The starting design was an 86-residue minibinder that sat with its second and third helices against a mostly helical patch of the copper homeostasis protein CutC homolog from Bacillaceae.

Target sequence: MIECIVQHAADAKEAEKLGVTRLELVSAIELGGLTPSYGTVHHVMNSVEIPVQVMIRPHPYGFMYRAEDKLAMKKDISLLYEMGYKRIVIGALTEHKTIDTVFLDDLCSQFPDLDVTFHRAFDDTRNQIEAYRTLVPYRKNIKRILTSGGAADCTGGKDMLHELVQLQNALQGPNILPGSGLGAENIAFLHEVIQAKEYHFGSGVRYNQSFEEGMDQGKIARIRKALSK

Starting binder sequence: SRVVSAEEADEFLRRFQEKRAELRAAGSTLSNFDIFADAAVEVAFTDPRFSQRALIRLLVLFVAFAKRNGGRYDESSDGDFQAFLN

In silico complex, binder last:
Amino acid sequence: MIECIVQHAADAKEAEKLGVTRLELVSAIELGGLTPSYGTVHHVMNSVEIPVQVMIRPHPYGFMYRAEDKLAMKKDISLLYEMGYKRIVIGALTEHKTIDTVFLDDLCSQFPDLDVTFHRAFDDTRNQIEAYRTLVPYRKNIKRILTSGGAADCTGGKDMLHELVQLQNALQGPNILPGSGLGAENIAFLHEVIQAKEYHFGSGVRYNQSFEEGMDQGKIARIRKALSK
Amino acid sequence: SRVVSAEEADEFLRRFQEKRAELRAAGSTLSNFDIFADAAVEVAFTDPRFSQRALIRLLVLFVAFAKRNGGRYDESSDGDFQAFLN
């Protein structure tokens, strides 16, 4: 499973054509990815057949959300849900850097069949063992956790990512989705170590490793080859 | 090479047993797995002798041991678990 970050329908179509298997749709990638506009979501949804996870992140100023933030996030989810679209990316922490279970309970109660990626807020938790265990009961909705193993990138986090995959298997919890710093040059080696089922790619699939550039067919072909075995 | 040394495993098991005794004396009904996992979280914050990788590996091994024994772990299992770790 290869997931790529896209910001619009043109990139979404190109990624699908090149054999990418799931998309993460964001706006403002220079700020780490924010909730895309309704118009962008609608256009992308009508442009591809592969699964699309839509970012629900109202601002870039941390993952502790105030009541007004949570209200905005819930309205964004509600609009998608009314369209029949149930695949999101979200992450929320308490002031103590623990998983915001009150908010997750509220979301899962109101939108019981969401398919959720819990994003890299996981790497900002005070303890990833604690955070993973906290997310296990949510596995009906939280299908995967986007993580670099608590490191700056997957190269630095590779051994922790391997252990998290082992913990996933032991607890039968959400899938580990390695992301940050993955590309054609390192995926074969990192996959040997990590052995995750799914991998997340940002600028590493693009020309010049830039979101201002298009998808690089050669890089995606190498990634697909490395992961097919 | 082993992610967890025999010395790390023995010391962690001692910490787990100590925490369990304290919790049971206070009336806790937490399962042995929950106490083991809580001990791993506590140790990750407080004891530089243990890496997070080692603590995750110990959790994985606890689950593997329990599965091997019909999904059960009680206070009499500590010796067999210690042997399993070695």

On binder helix 2, D34 and D38 formed salt bridges with the target's R133, and A37 packed against it. F33 touched target L171, V41 met E130, and F45 lay on the loop residues R126 and N127. On helix 3, Q52, I56, V60 and V63 covered a largely nonpolar stretch of the target including I129, M160, L167 and A170, while R53 and R57 paired with D159 and E163, respectively. Throughout, residues numbered above 100 are the target's and the rest are the binder's. All structures and binding effects described here were computed, not measured in a laboratory.

The first variant was A37G, at the alanine resting on R133. Computed binding went up, and this became the best design so far. The backbone of G37 hydrogen-bonded to R133 and L55 gained packing on I129, while D34 lost its salt bridge. Removing the methyl group probably let the arginine approach the helix backbone.

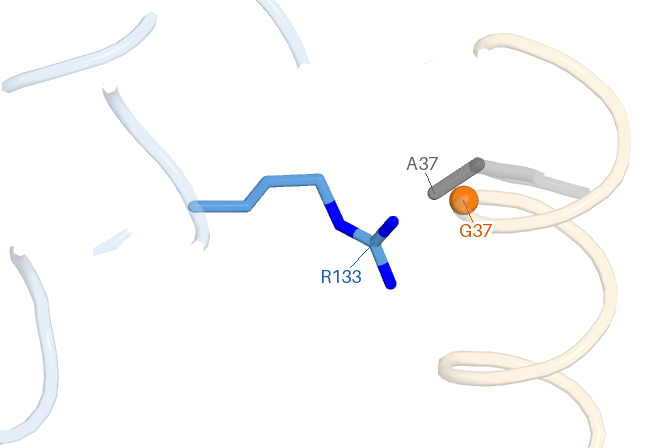
A37G beside target R133, with the old side chain in gray, the new residue in orange and the target in blue. Only one of the repeated predictions is pictured each time, with dashes for its possible hydrogen bonds; the discussion ignores those that don't recur across predictions.

R57H+L59Y changed the arginine paired with E163 and a leucine that packed on L167. The pair was predicted to be neutral and was not kept. H57 packed on E163 and hydrogen-bonded to it, while Y59 hydrogen-bonded to R133 and lay against R133, L167 and L171. The backbone of V41 gained a hydrogen bond to N127, but F33 left L171. The new contacts may only have offset the lost packing and salt bridge.

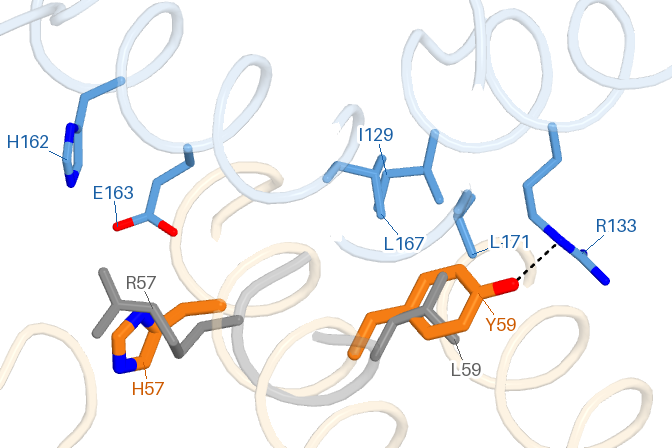
R57H+L59Y with target R133, E163, L167 and L171.

I56L altered a helix 3 residue nestled among I129, M160, E163, L164 and L167. Computed binding fell sharply, and no reliable bound arrangement emerged. Leucine is the same size as isoleucine but branches farther from the backbone, so this site seemed to depend on shape as well as hydrophobicity.

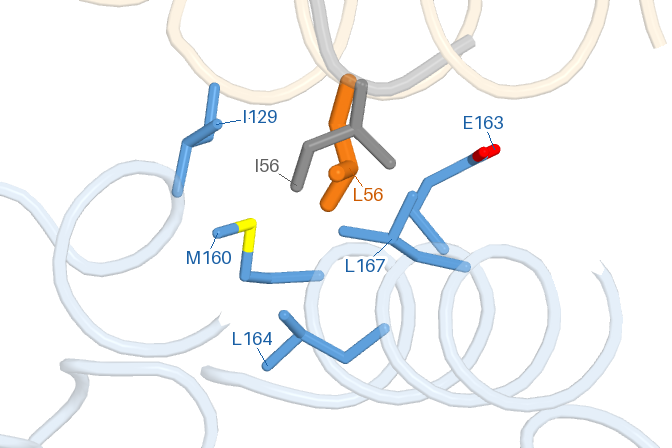
I56L among target I129, M160, E163, L164 and L167.

In D38L+R53E, the substitutions fell on the aspartate paired with R133 and on the arginine that bridged to D159 and lay along M160 and E163. The combination was predicted to be strongly deleterious, with the binder's position left uncertain. Removing the charge beside R133 or placing an acid near the target's acids could each have been responsible.

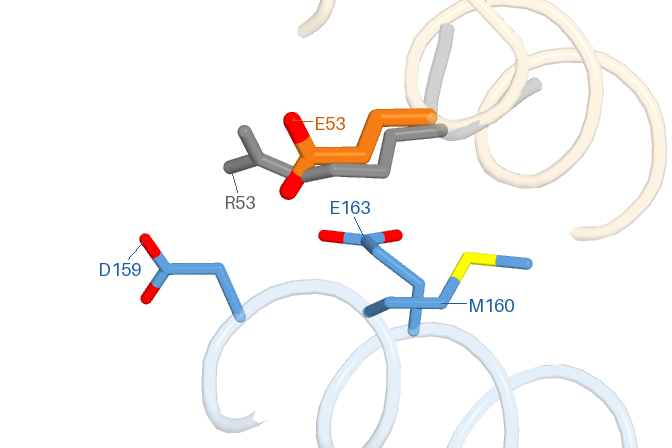
R53E near target D159, M160 and E163, overlaid on the earlier design's pose.

V60K put a lysine where valine had rested on Q166 and L167. This variant was expected to be a much weaker binder, and its contacts could not be assigned. A long, charged side chain was probably a poor substitute for compact nonpolar packing against L167.

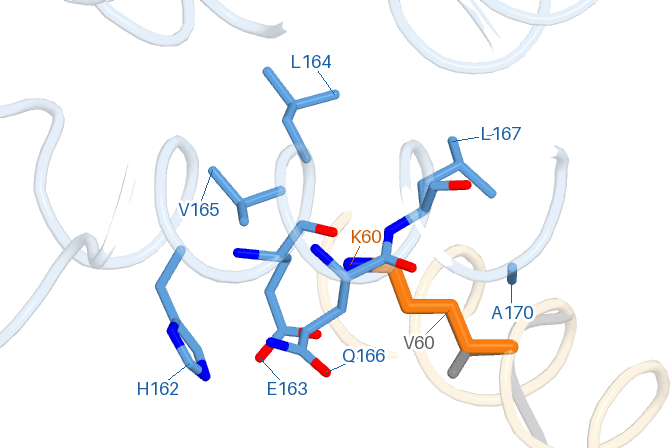
V60K near target Q166, L167 and A170, superimposed on the earlier pose.

D38Q+A44S replaced the acidic partner of R133 with an amide and added a hydroxyl to an alanine that grazed N127. Computed binding dropped steeply, leaving no well-defined complex. The lost charge was the likelier cause, although this pair alone could not separate the substitutions.

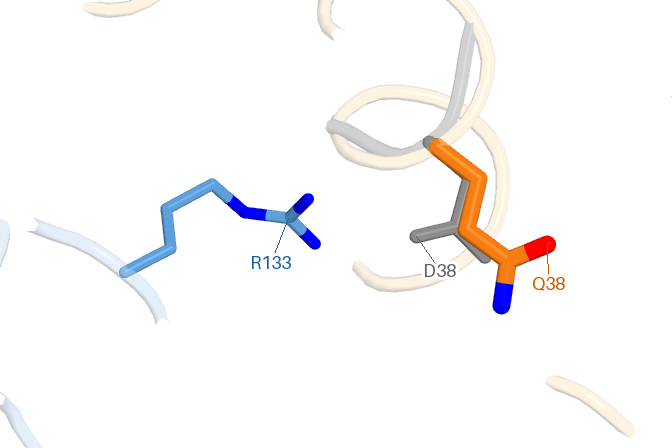
D38Q beside target R133, placed on the earlier pose.

F45W+V60Q enlarged the ring lying on R126 and N127 and exchanged the valine on Q166 and L167 for a polar residue. Together they were predicted to be very harmful, and the binder had no dependable placement. Glutamine may have shared lysine's difficulty at position 60, or tryptophan may have been too bulky for the target loop.

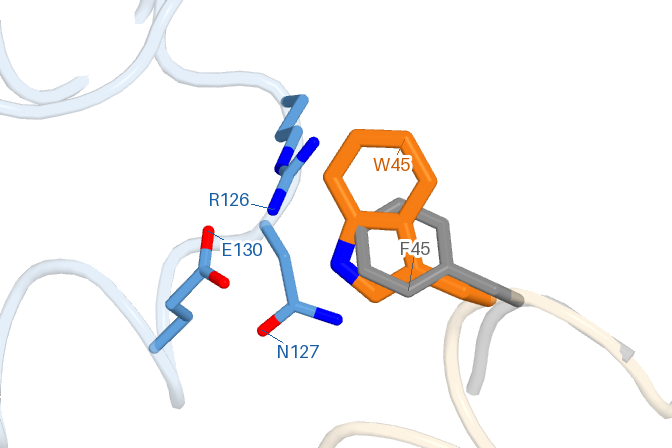
F45W with target R126, N127 and E130, overlaid on the earlier pose.

G37D+R57K changed the glycine whose backbone bonded to R133 and the arginine that paired with E163. A far weaker binder was predicted, with no trustworthy bound structure. Lysine retained the positive charge, and aspartate might seem a natural partner for R133. However, a side chain at position 37 could have obstructed that arginine's approach, and lysine's shorter reach may also have mattered.

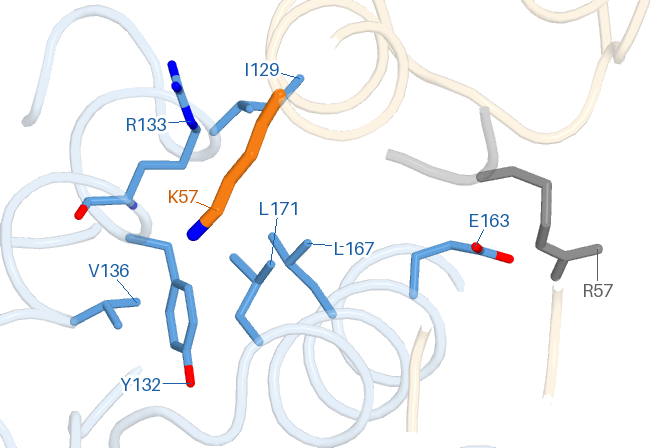
R57K on the earlier pose, with target residues including R133, E163 and L167.

D38Q was then made alone, at the aspartate that formed a salt bridge with R133. Computed binding went far down, and the interface was left undefined. This substitution was thus sufficient for a large loss without A44S. Since glutamine can still form hydrogen bonds, the result pointed to a need for the negative charge.

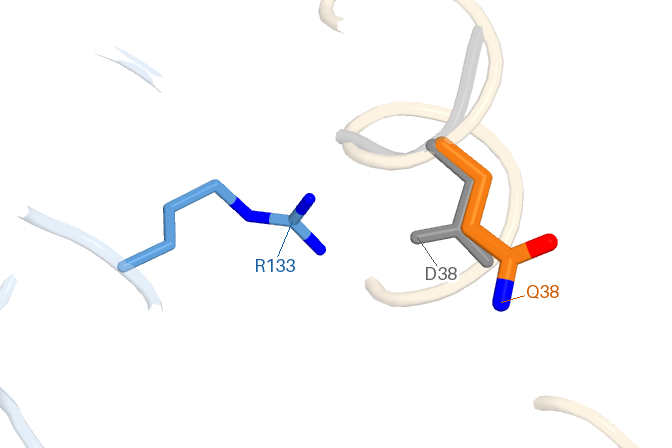
The single substitution D38Q facing target R133, superimposed on the earlier pose.

L55F+R57T placed an aromatic ring where leucine touched I129 and shortened the partner of E163. The prediction was strongly deleterious, and no new contacts could be trusted. Crowding near I129 and threonine's limited reach toward E163 were both plausible causes.

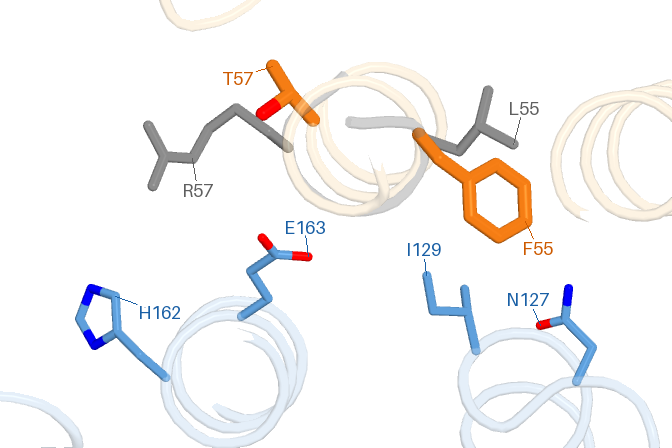
L55F+R57T with target N127, I129, H162 and E163.

E22A+F45M combined a helix 1 position that had no lasting target contact with the phenylalanine on R126 and N127. The pair was predicted to be beneficial and joined A37G in the best design so far. M45 packed on the same loop residues, while L55 eased away from I129. Flexible methionine may have fitted the loop better, or alanine may have stabilized helix 1, but neither was tested alone.

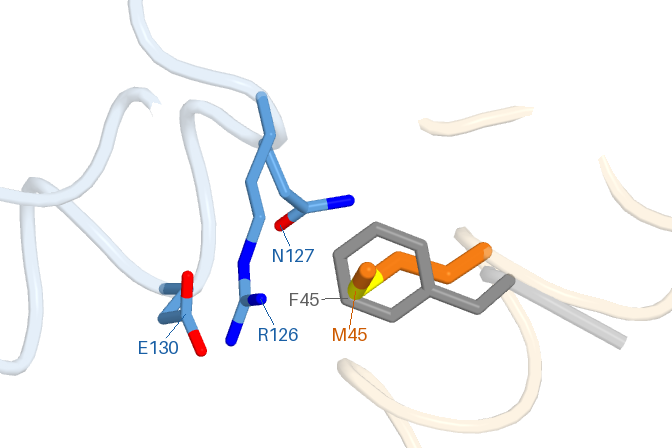
F45M against target R126, N127 and E130.

V41H introduced an imidazole ring at a helix 2 valine that sat against I129 and E130. Computed binding declined severely, and the binder could not be placed with confidence. The larger, more polar histidine probably fitted poorly in a space suited to valine.

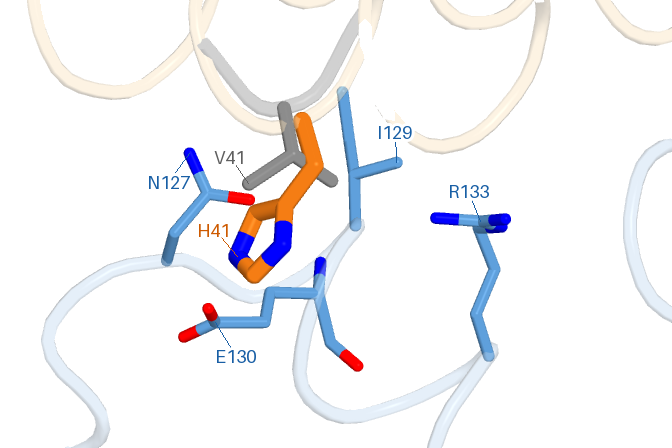
V41H near target I129, E130 and R133, overlaid on the earlier pose.

D38Q+L55W took the charge from the partner of R133 and enlarged a leucine that by then only brushed I129. The variant was expected to bind much more weakly and gave no clear binding mode. Because D38Q had done similar damage alone, this showed only that tryptophan did not rescue it.

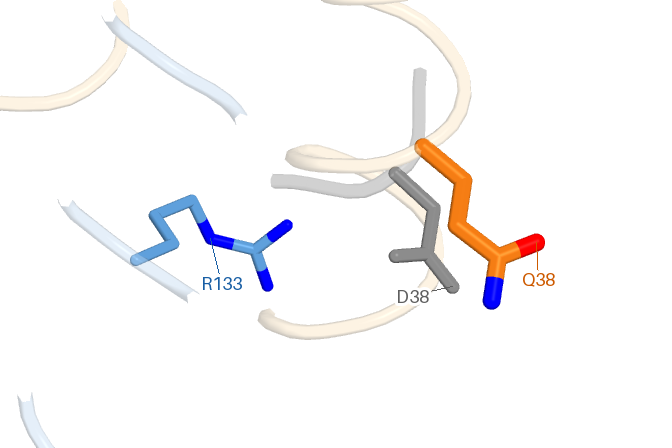
D38Q, from D38Q+L55W, beside target R133.

L23A+V41F trimmed a helix 1 leucine with no consistent target contact and replaced the valine on I129 and E130. It was predicted to be highly harmful, with the bound geometry unresolved. Taken with V41H, this suggested that position 41 had little room for a ring, though L23A might also have loosened the binder's own fold.

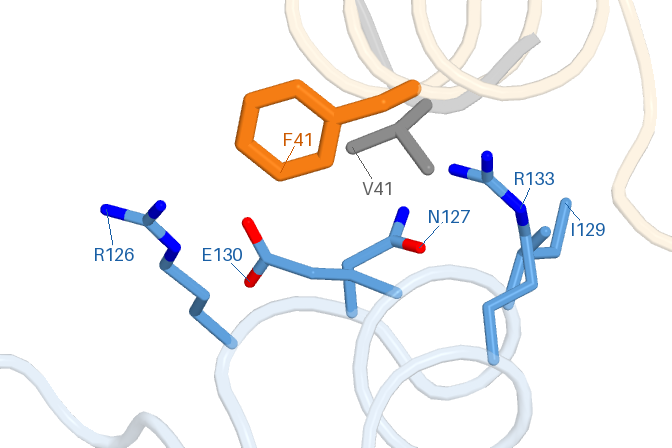
V41F near target N127, I129, E130 and R133, placed on the earlier pose.

G37Q+R53Y added a side chain to the glycine bonded to R133 and replaced the arginine lying along D159, M160 and E163, which by then lacked its salt bridge. Computed binding went down by a wide margin, and no convincing complex formed. As with G37D, blocking R133 was a reasonable explanation, but so was losing a positive charge beside the target's acids.

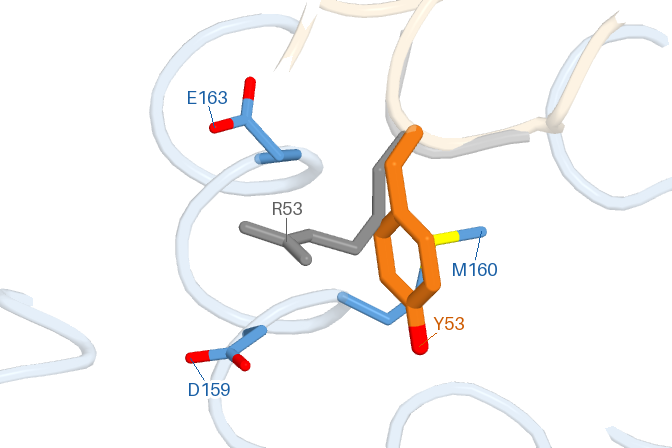
R53Y with target D159, M160 and E163.

D34F+R57S changed an aspartate whose backbone hydrogen-bonded to R133, along with the arginine bridging to E163. The expected result was a much weaker binder, and its orientation was uncertain. Serine may have been too short to engage E163 as arginine and histidine had, while phenylalanine may have disturbed the surroundings of R133.

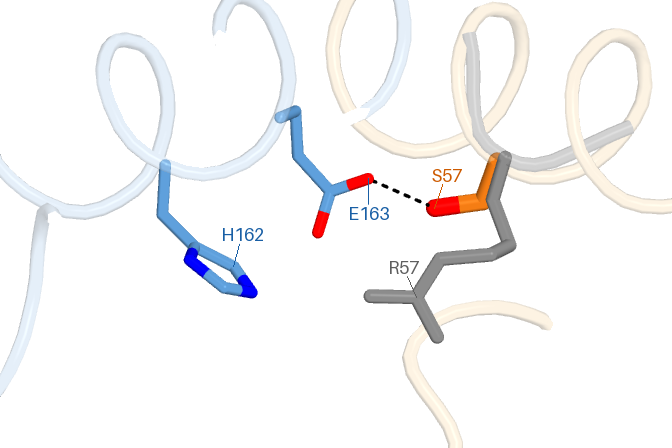
R57S near target H162 and E163.

L59D put an acid in place of the leucine that leaned on L167. This was predicted to be severely deleterious and yielded no reliable contacts. Tyrosine had been accommodated here alongside R57H, so the position seemed to accept different large side chains but not a short, charged one against a nonpolar surface.

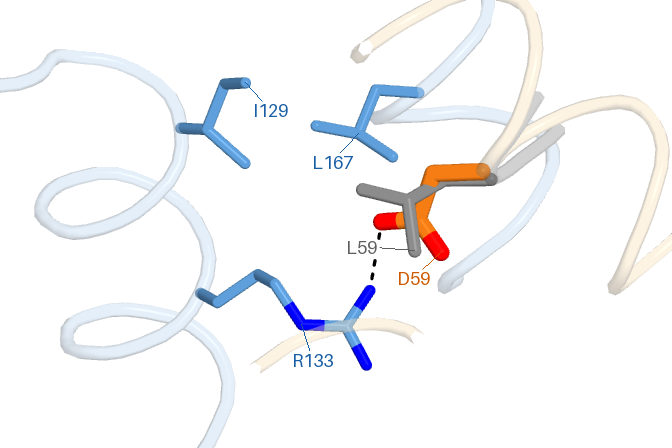
L59D among target I129, R133 and L167.

V3L+S77L lengthened a loop valine that only skimmed E163 and replaced a helix 4 serine with no persistent target contact. Computed binding rose, and both substitutions were kept. L3 packed on E163, L77 made no regular contact, and Q52 gained a hydrogen bond to the backbone of I129. The longer reach of L3 may have helped, although an indirect effect of L77 could not be excluded.

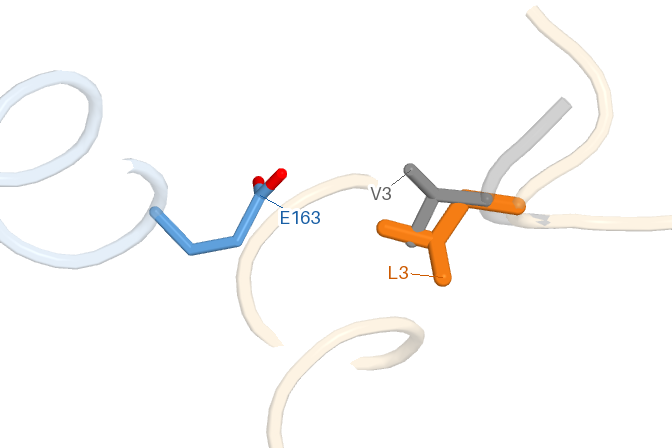
V3L beside target E163.

The best design overall was V3L+E22A+A37G+F45M+S77L. It had a confidently modelled interface and was expected to be a far stronger binder than the starting design.

Final binder sequence: SRLVSAEEADEFLRRFQEKRAALRAAGSTLSNFDIFGDAAVEVAMTDPRFSQRALIRLLVLFVAFAKRNGGRYDESLDGDFQAFLN

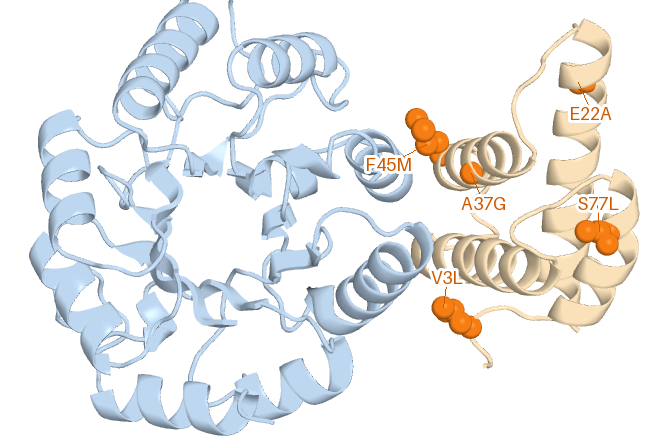
The whole final complex, with the target in pale blue, the binder in pale orange and the side chains that differ from the start as orange spheres.

The predictions favored a binder that held target R133 with helix 2 and covered the nonpolar surface around I129, M160 and L167 with helix 3. On helix 2, that meant glycine at 37, a negatively charged aspartate at 38 and a compact valine at 41, with methionine a suitable choice at 45. On helix 3, it meant isoleucine at 56, a large uncharged side chain at 59 and a small hydrophobic one at 60. Around these, Q52 hydrogen-bonded to Q128 and I129, V63 covered A170, and R53, R57 and L3 met the acidic edge at D159 and E163, though their separate contributions were not established.

The clearest things to avoid, each predicted to be very harmful on its own, were neutralizing D38, exchanging I56 for leucine, and introducing histidine at 41, aspartate at 59 or lysine at 60. Larger residues at 37, loss of the positive charge at 53, aromatics at 55 and short side chains at 57 also accompanied large drops in computed binding, but only in combination with other substitutions.